The target here is the cytotoxic translational repressor of a toxin-antitoxin stability system from Nostocales, the half of such a pair that shuts down protein synthesis. The binder is a 70-residue minibinder. Every structure and every binding outcome below is computed; nothing has been measured at the bench.

Target sequence: MSYQVQVLSTAVQQIERLNSQVQQQVMKKLEDLASNPIPEGARNLAVGENLYLVVINEYRIVYHIQEQDLLITVTKVAHSQDY

Starting design: MDRTYFKRPEDGYKYRIVGNALWLYLLDENGEVKAAIIIFISIKGKKTQEEIEKFLEENIDEILKEILAA

The starting design lays its strand 4 along a strand of the target. The backbones of its Lys34, Ala36 and Ile38 hydrogen-bond with the backbones of the target's Ser9, Val7 and Val5, much as neighbouring strands pair within a sheet. Around that seam, the binder's Ile38 and Phe40 cover a greasy patch that includes the target's Val5, Met27 and Leu30. Trp23 and Tyr25, on strand 3, reach the target's helices at Val12, Ile15 and Met27, and Tyr25 also hydrogen-bonds to Glu16. At the edges, Arg16 bonds to the target's Gln23 and Asn20 to its Glu31. This is the first parent, and each variant below is compared with the parent of its moment.

Do the swaps methionine 1 to aspartate and phenylalanine 40 to tryptophan, made together, raise predicted binding? They do, and the variant becomes the new parent. Residue 40 sits on strand 4, where the binder's phenylalanine touches the target's Val5, Met27, Leu30, Glu31 and Ala34. Tryptophan keeps all of these but Ala34, while the binder's Ile38 loses Val5. Residue 1, in a loop, has no steady contact before or after. The contacts don't explain the gain, and the two swaps can't be told apart.

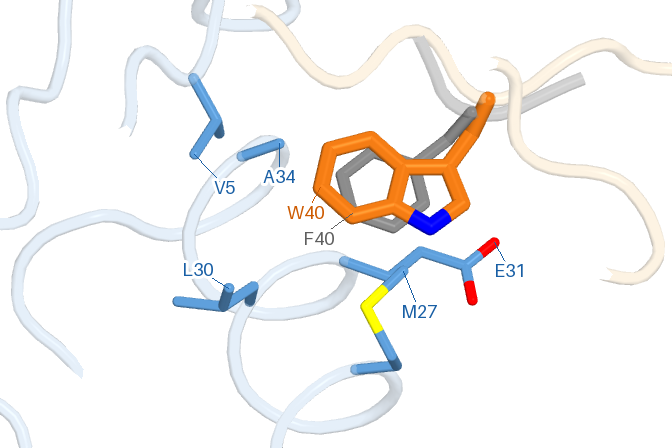
Phenylalanine 40 to tryptophan in close-up, old side chain gray and new one orange, with the target's Val5, Met27, Leu30, Glu31 and Ala34 in blue. Here and below, any dashes link polar atoms that lie close in one sampled model; the discussion ignores those that don't recur across predictions.

Would tryptophan 23 to methionine be considered an affinity-maturing change? Yes, it is predicted to mature affinity, and it is carried forward. In the parent, Trp23 on strand 3 lies against the target's Val7, Ile15 and Met27; the methionine holds only Met27. Nearby, though, the binder's Val18 now meets the target's Gln23, Gln24 and Met27. A likely reason is size: a slimmer side chain at 23 may leave room for its neighbour to come closer. The gain comes despite small losses on strand 4, where Ile37 leaves Gln4 and Trp40 leaves Met27.

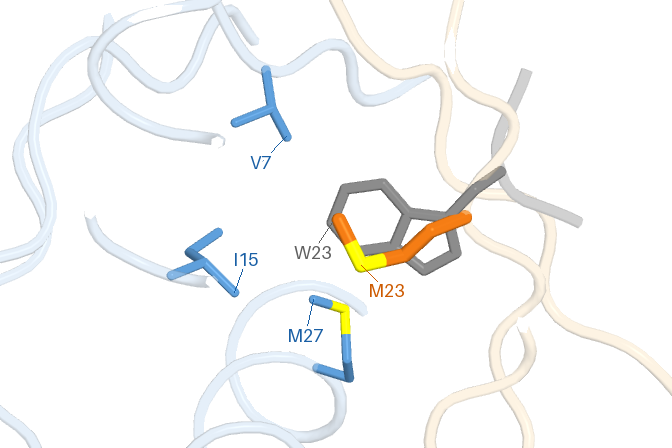
Tryptophan 23 to methionine, with the target's Val7, Ile15 and Met27.

True or false: the variant with valine 18 to isoleucine and alanine 70 to glutamine is predicted to bind the target less tightly than the parent does. False; it is expected to bind more tightly, and it becomes the parent. Isoleucine 18, on strand 2, touches the same target residues as valine did: Gln23, Gln24 and Met27. It is slightly larger and just as greasy, so it may simply fill that spot better. Residue 70, at the binder's tail, makes no steady contact either way, yet its share in the gain can't be ruled out. Elsewhere the binder's Met23 picks up the target's Val12, and Arg16 loses its hydrogen bond to Gln23.

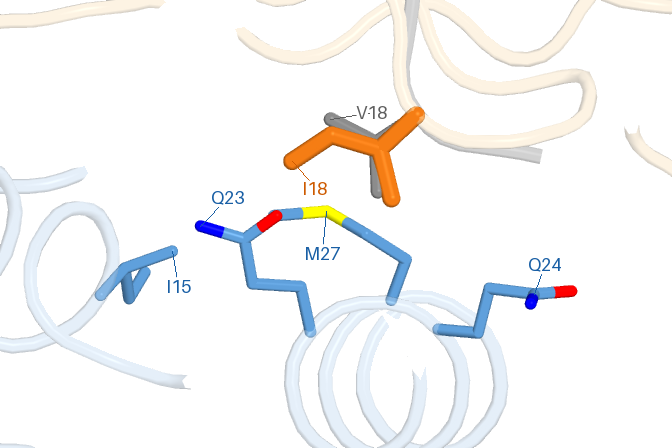
Valine 18 to isoleucine, with the target's Ile15, Gln23, Gln24 and Met27.

Are alanine 21 to valine and tryptophan 40 to phenylalanine, taken together, likely to hurt the interaction with the target? Yes, the pair is predicted to weaken it, so the parent stays. Tryptophan 40 uses its side chain to hydrogen-bond to the backbone of the target's Met27, and phenylalanine, having no polar group, can't replace that bond. It does keep Val5, Leu30 and Glu31. Valine 21, on strand 3, still touches Met27, as alanine did. The binder's Gln49 also loses its bond to the target's Gln24, while Arg16 regains Gln23. Which swap does the damage isn't settled here.

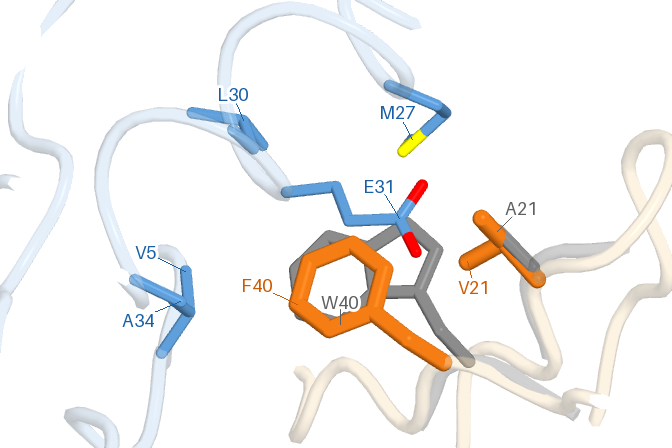
Tryptophan 40 to phenylalanine and alanine 21 to valine, with the target's Val5, Met27, Leu30, Glu31 and Ala34.

Does isoleucine 38 to leucine raise predicted binding? It doesn't; binding is about flat, and the parent stays. Residue 38 sits mid-strand, its backbone bonded to that of the target's Val5 and its side chain on Val7 and Met27. Leucine keeps all of this and adds Val5 and Leu30, while the binder's Met23 lets go of Val12. The two side chains are equally greasy and the same size, which probably explains why the exchange comes out even.

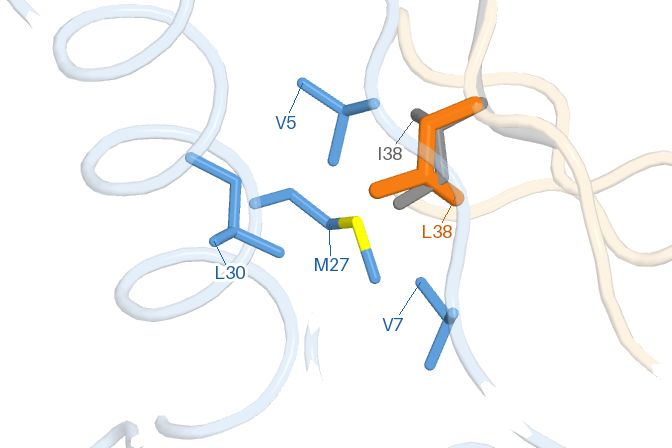
Isoleucine 38 to leucine, with the target's Val5, Val7, Met27 and Leu30.

Would isoleucine 37 to valine, added to isoleucine 38 to leucine, be considered affinity-maturing? No, affinity is predicted to stay about flat, and the parent is kept. Isoleucine 37 only grazes the target's Gln4, Val5 and Gln6, and valine settles on Gln4. Leucine 38 gains Val5 and Leu30, just as it does alone. Against that, the binder's Met23 loses the target's Met27. Both swaps trade one greasy side chain for a similar one, so a small effect is no surprise.

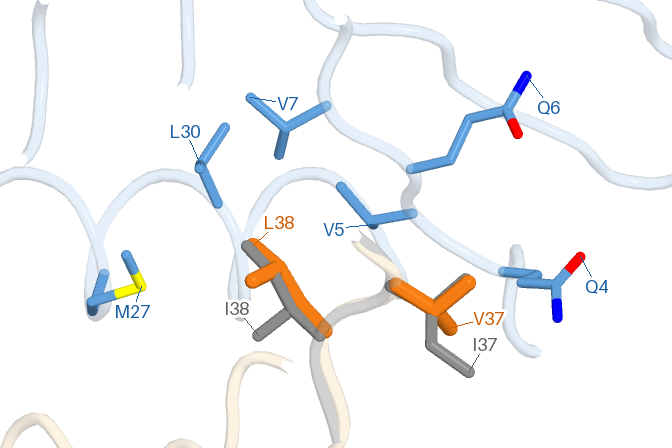
Isoleucine 38 to leucine and isoleucine 37 to valine, with the target's Gln4, Val5, Gln6, Val7, Met27 and Leu30.

True or false: the variant with only tryptophan 40 to phenylalanine is predicted to bind less tightly than the parent. False; binding is roughly equal, and the parent stays. Phenylalanine keeps the target's Leu30 and Glu31 but gives up Val5 and the hydrogen bond to the backbone of Met27. In return, the binder's Arg16 bonds to Gln23 and its Asn20 to Glu31, which may offset the loss. Since this swap alone is about neutral, the weaker pairing with valine 21 seen earlier probably owes something to that valine, or to the combination.

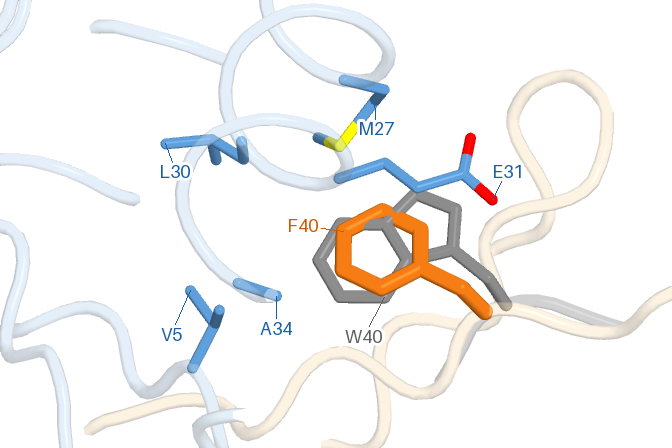
Tryptophan 40 to phenylalanine on its own, with the target's Val5, Met27, Leu30, Glu31 and Ala34.

Is tryptophan 40 to phenylalanine likely to hurt the interaction when isoleucine 43 to glutamate comes with it? Yes, this pair is predicted to bind less well, and the parent stays. Residue 43 lies in the loop after strand 4 and has no steady contact with the target as isoleucine or as glutamate. Because the phenylalanine alone is about neutral, suspicion falls on the glutamate, or on the two together. The binder's Gln49 loses its contact with the target's Gln24 and Met23 loses Met27, but nothing in the contacts shows how residue 43 would cause that.

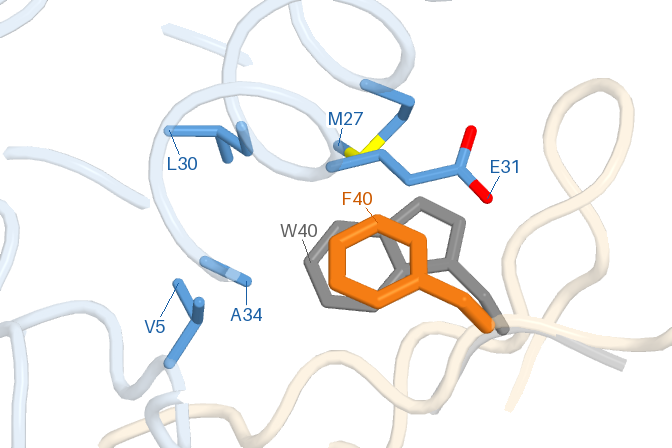
Tryptophan 40 to phenylalanine in the variant that also carries glutamate 43, with the target's Val5, Met27, Leu30, Glu31 and Ala34.

Does isoleucine 38 to leucine, paired with isoleucine 43 to glutamate, raise predicted binding? It doesn't; it lowers it, and the parent holds. Leucine 38 makes the same added contacts with Val5 and Leu30 as before, and on its own it is about neutral. So glutamate 43 again accompanies a loss that its partner doesn't show alone. Trp40 and Gln49 on the binder drop their hydrogen bonds to the target's Met27 backbone and Gln24, while Arg16 and Gln70 gain bonds to Gln23 and Gln4. One possible reading is that a charge suits this loop less well than a greasy side chain, perhaps for the binder's own sake.

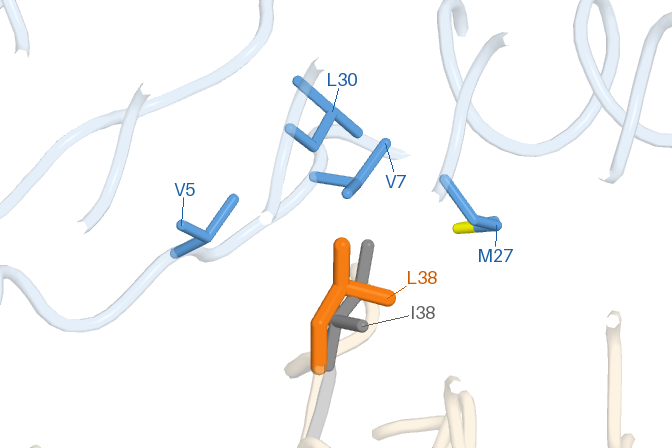
Isoleucine 38 to leucine in the variant that also carries glutamate 43, with the target's Val5, Val7, Met27 and Leu30.

Would isoleucine 37 to valine, isoleucine 38 to leucine and isoleucine 67 to alanine together mature affinity? No, they are predicted to erode it, and the parent stays. The first two swaps are about neutral as a pair, and their contacts on strand 4 look the same here. That points to alanine 67, alone or in combination. Residue 67 is on the binder's helix, with no steady target contact before or after. The visible change is at Gln49, which loses the target's Gln24; how the helix leads to that is not clear.

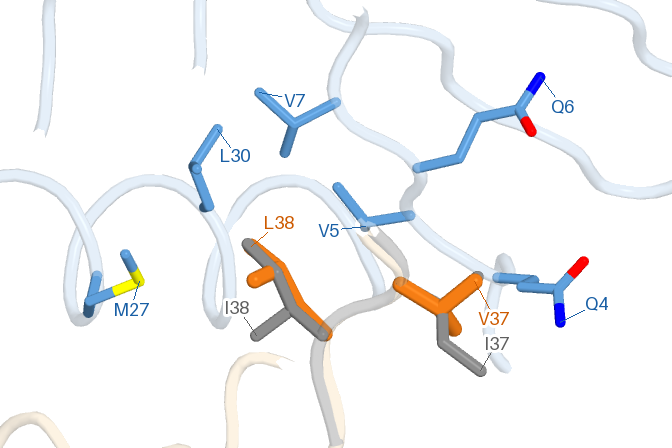
Isoleucine 38 to leucine and isoleucine 37 to valine in the variant that also carries alanine 67, with the target's Gln4, Val5, Gln6, Val7, Met27 and Leu30.

True or false: the alanine 36 to glutamate variant is predicted to bind less tightly than the parent. True, and by a large margin; the parent stays. Alanine 36 sits at the heart of the strand seam, its backbone hydrogen-bonded to that of the target's Val7. With glutamate there, the modelling no longer settles on a trustworthy placement, so there are no new contacts to read. A plausible reason is that a larger, charged side chain has no suitable home in this tight, mostly greasy stretch.

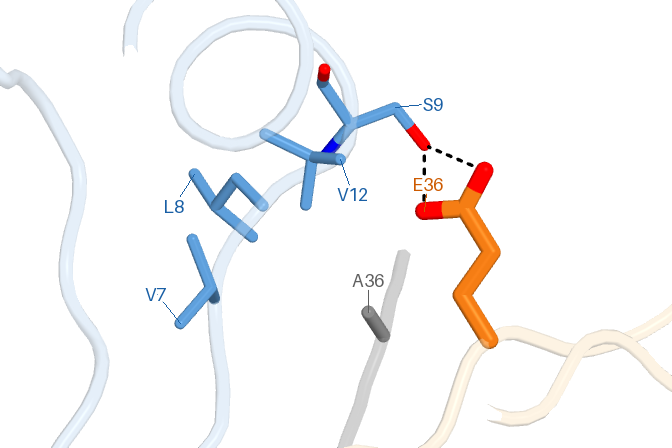
Alanine 36 to glutamate, with the target's Val7, Leu8, Ser9 and Val12.

Is isoleucine 18 to methionine likely to hurt the interaction with the target? Yes, the prediction is a large loss, and the parent is kept. Methionine 18 still touches the target's Gln23 and Met27, but it trades Gln24 for Ile15. The binder's Met23 loses Val12, and the hydrogen bonds from Trp40 and Gln49 go too, although Asn20 gains one to Glu31. Methionine is greasy but long and flexible, so it may hold this spot on strand 2 less firmly than the branched valine or isoleucine. Even so, the contacts hardly account for so steep a drop.

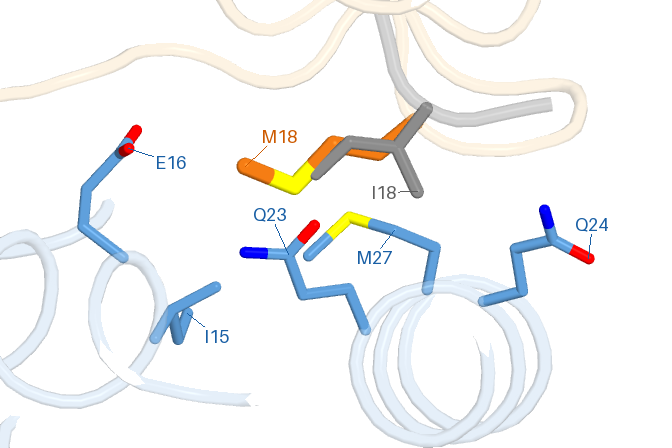
Isoleucine 18 to methionine, with the target's Ile15, Glu16, Gln23, Gln24 and Met27.

Do alanine 21 to valine and isoleucine 67 to alanine together raise predicted binding? They don't; they lower it by a large margin, and the parent stays. Valine 21 still touches the target's Met27, and residue 67 still makes no steady contact. The losses appear elsewhere: Trp40 gives up its bond to the Met27 backbone, and Gln49 leaves Gln24. Both swaps have already turned up in weaker variants, but neither has been tried alone, so the blame can't be divided.

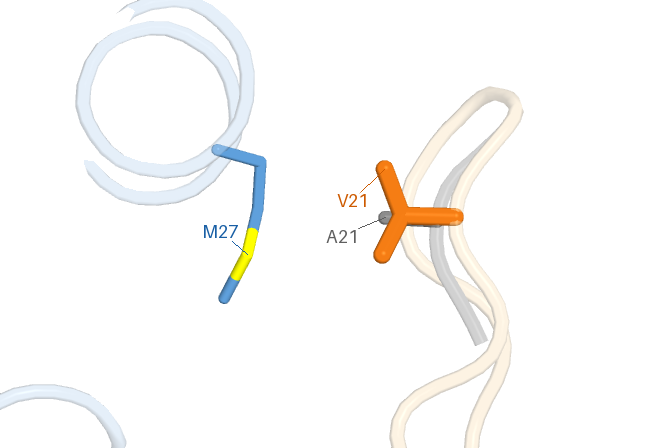
Alanine 21 to valine, with the target's Met27.

Would alanine 36 to phenylalanine with tryptophan 40 to asparagine be considered affinity-maturing? No, it is predicted to erode affinity badly, and the parent stays. Once more the model finds no placement it can trust. Phenylalanine 36 is bulky where alanine was tiny, and asparagine 40 is polar where the target offers Val5 and Leu30. Either could plausibly do harm, and this variant can't say which does.

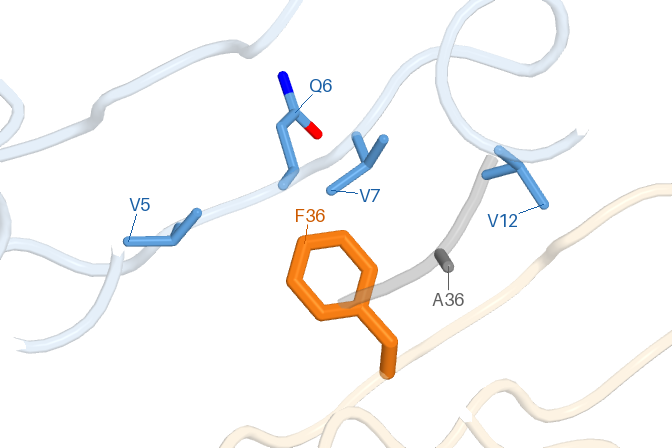
Alanine 36 to phenylalanine, with the variant laid onto the earlier design's pose beside the target's Val5, Gln6, Val7 and Val12.

True or false: the variant with alanine 35 to tryptophan and isoleucine 37 to glutamine is predicted to bind less tightly than the parent. False; binding is roughly equal, and the parent stays. Both residues are on strand 4 and only brush the target beforehand. Afterwards, tryptophan 35 rests on the target's Gln6 and glutamine 37 hydrogen-bonds to that same residue, a sensible match of polar with polar. The binder's Arg16 also regains Gln23. The contacts don't explain why these additions bring no predicted gain.

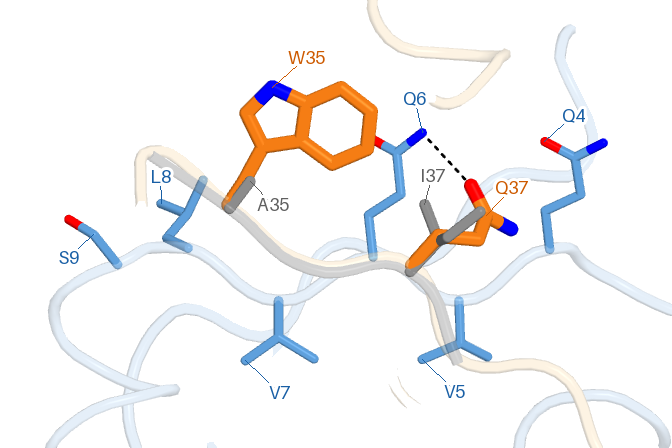
Alanine 35 to tryptophan and isoleucine 37 to glutamine, with the target's Gln4, Val5, Gln6, Val7, Leu8 and Ser9.

Is alanine 36 to glycine likely to hurt the interaction with the target? Yes, it is predicted to weaken it, though less severely than glutamate does, and the parent stays. Glycine keeps the backbone bond to the target's Val7. However, the neighbouring Lys34 loses its backbone bond to Ser9, and Met23 loses Val12 and Met27. New hydrogen bonds from the binder's Arg3 and Tyr5 around Glu16 don't make up for it. Glycine is the most flexible residue, so the strand may be held less firmly.

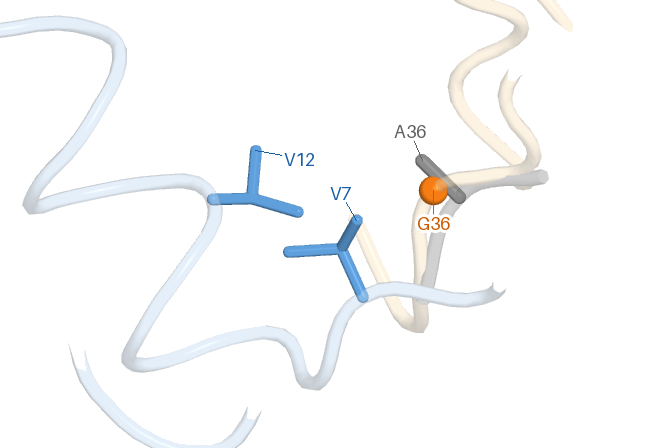
Alanine 36 to glycine, with the target's Val7 and Val12.

Do lysine 34 to isoleucine, tryptophan 40 to phenylalanine and leucine 64 to lysine together raise predicted binding? They do, and this variant becomes the parent. Isoleucine 34 gives up the backbone bond to the target's Ser9 and merely grazes it. Phenylalanine 40 keeps Val5, Leu30 and Glu31 but not the bond to Met27's backbone, and residue 64, on the helix, touches nothing steadily. The notable gain is at the binder's Arg3, which forms a salt bridge with the target's Glu16 and hydrogen-bonds to the backbones of Glu16 and Leu18. That pairing of opposite charges may help. Phenylalanine 40 alone was about neutral, so the gain probably rests on the other swaps or on the combination.

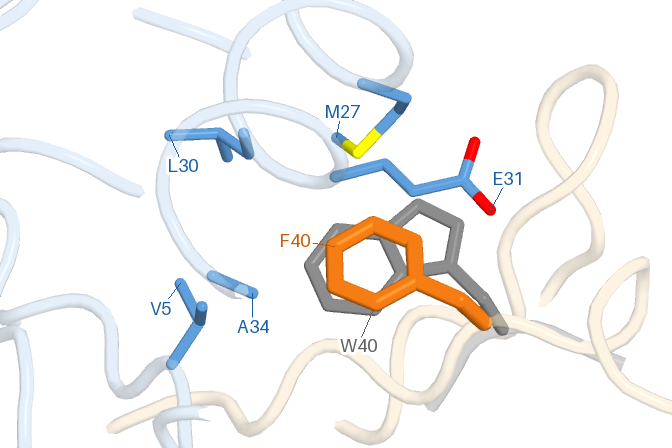
Tryptophan 40 to phenylalanine in the variant that also carries isoleucine 34 and lysine 64, with the target's Val5, Met27, Leu30, Glu31 and Ala34.

Would alanine 21 to valine and isoleucine 67 to alanine be considered affinity-maturing in this new parent? No, affinity is predicted to stay about flat, and the parent is kept. Valine 21 still touches the target's Met27, and residue 67 only skims Gln6 either way. The binder's Arg3 loses its salt bridge to Glu16 and Asn20 its bond to Glu31, while Phe40 gains Ala34. The same pair cost the earlier parent dearly, so its effect depends on the surrounding design, for reasons the contacts don't reveal.

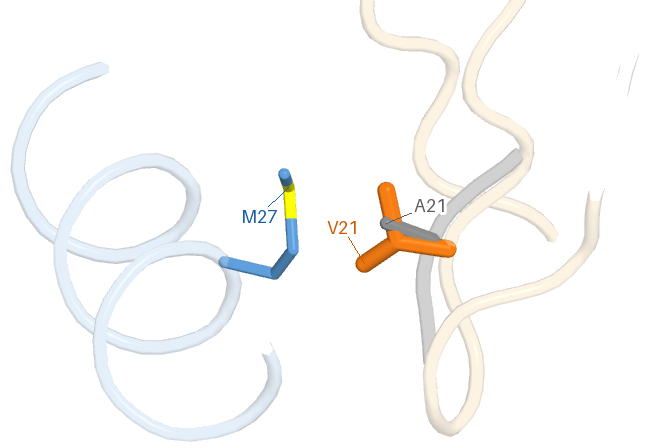
Alanine 21 to valine in the later parent, with the target's Met27.

The best design overall is therefore the one carrying isoleucine 34, phenylalanine 40 and lysine 64, along with the earlier aspartate 1, isoleucine 18, methionine 23 and glutamine 70. It is predicted to bind far better than the starting design, with a confidently modelled interface.

Final design: DDRTYFKRPEDGYKYRIIGNALMLYLLDENGEVIAAIIIFISIKGKKTQEEIEKFLEENIDEIKKEILAQ

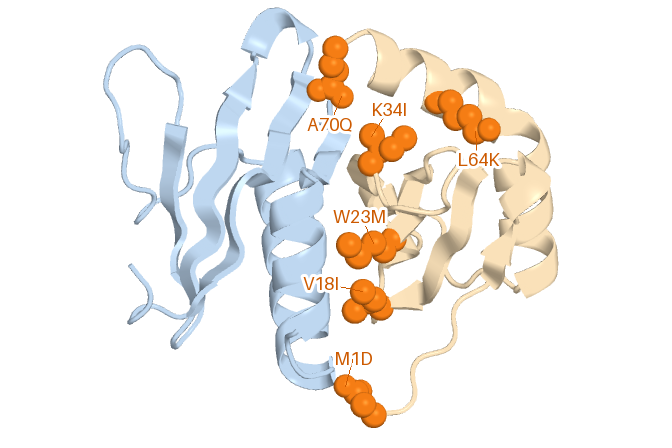
The whole final complex, target pale blue and binder pale orange, with the side chains that differ from the start shown as orange spheres.

What does this target want from a binder? The predictions favor a strand laid along the target's Val5 and Val7, with a small residue at its centre. At position 36 alanine does best: glycine is weaker, glutamate much worse, and phenylalanine fails too, though only in company with asparagine 40. Position 38 wants a greasy side chain over Val5, Val7 and Met27, and isoleucine and leucine serve about equally. Position 40 suits an aromatic against Val5, Leu30 and Glu31; phenylalanine and tryptophan come out close when exchanged alone.

On the target's helices, position 18 favors a branched, greasy residue near Gln23, Gln24 and Met27. Isoleucine looks best, though it arrived together with glutamine 70, and methionine is a poor substitute. At position 23, methionine is preferred to the bulkier tryptophan. Around the rim, polar and charged side chains find partners: in the final model Arg3 and Tyr5 both meet the target's Glu16, as does Arg16, which also reaches Gln23. None of those three was varied, so their worth is inferred from contacts alone.

The predictions advise against bulk or charge at position 36, and they raise doubts about glutamate at 43, which accompanied a loss both times it appeared. Trimming isoleucine 67 to alanine is a risk that depends on the rest of the design, and valine at 21 never brought a gain, though it was never tested by itself. Position 37 is more forgiving, accepting valine or glutamine in variants that stayed level. Finally, extra contacts are not a promise of tighter predicted binding: several variants gained some and went nowhere.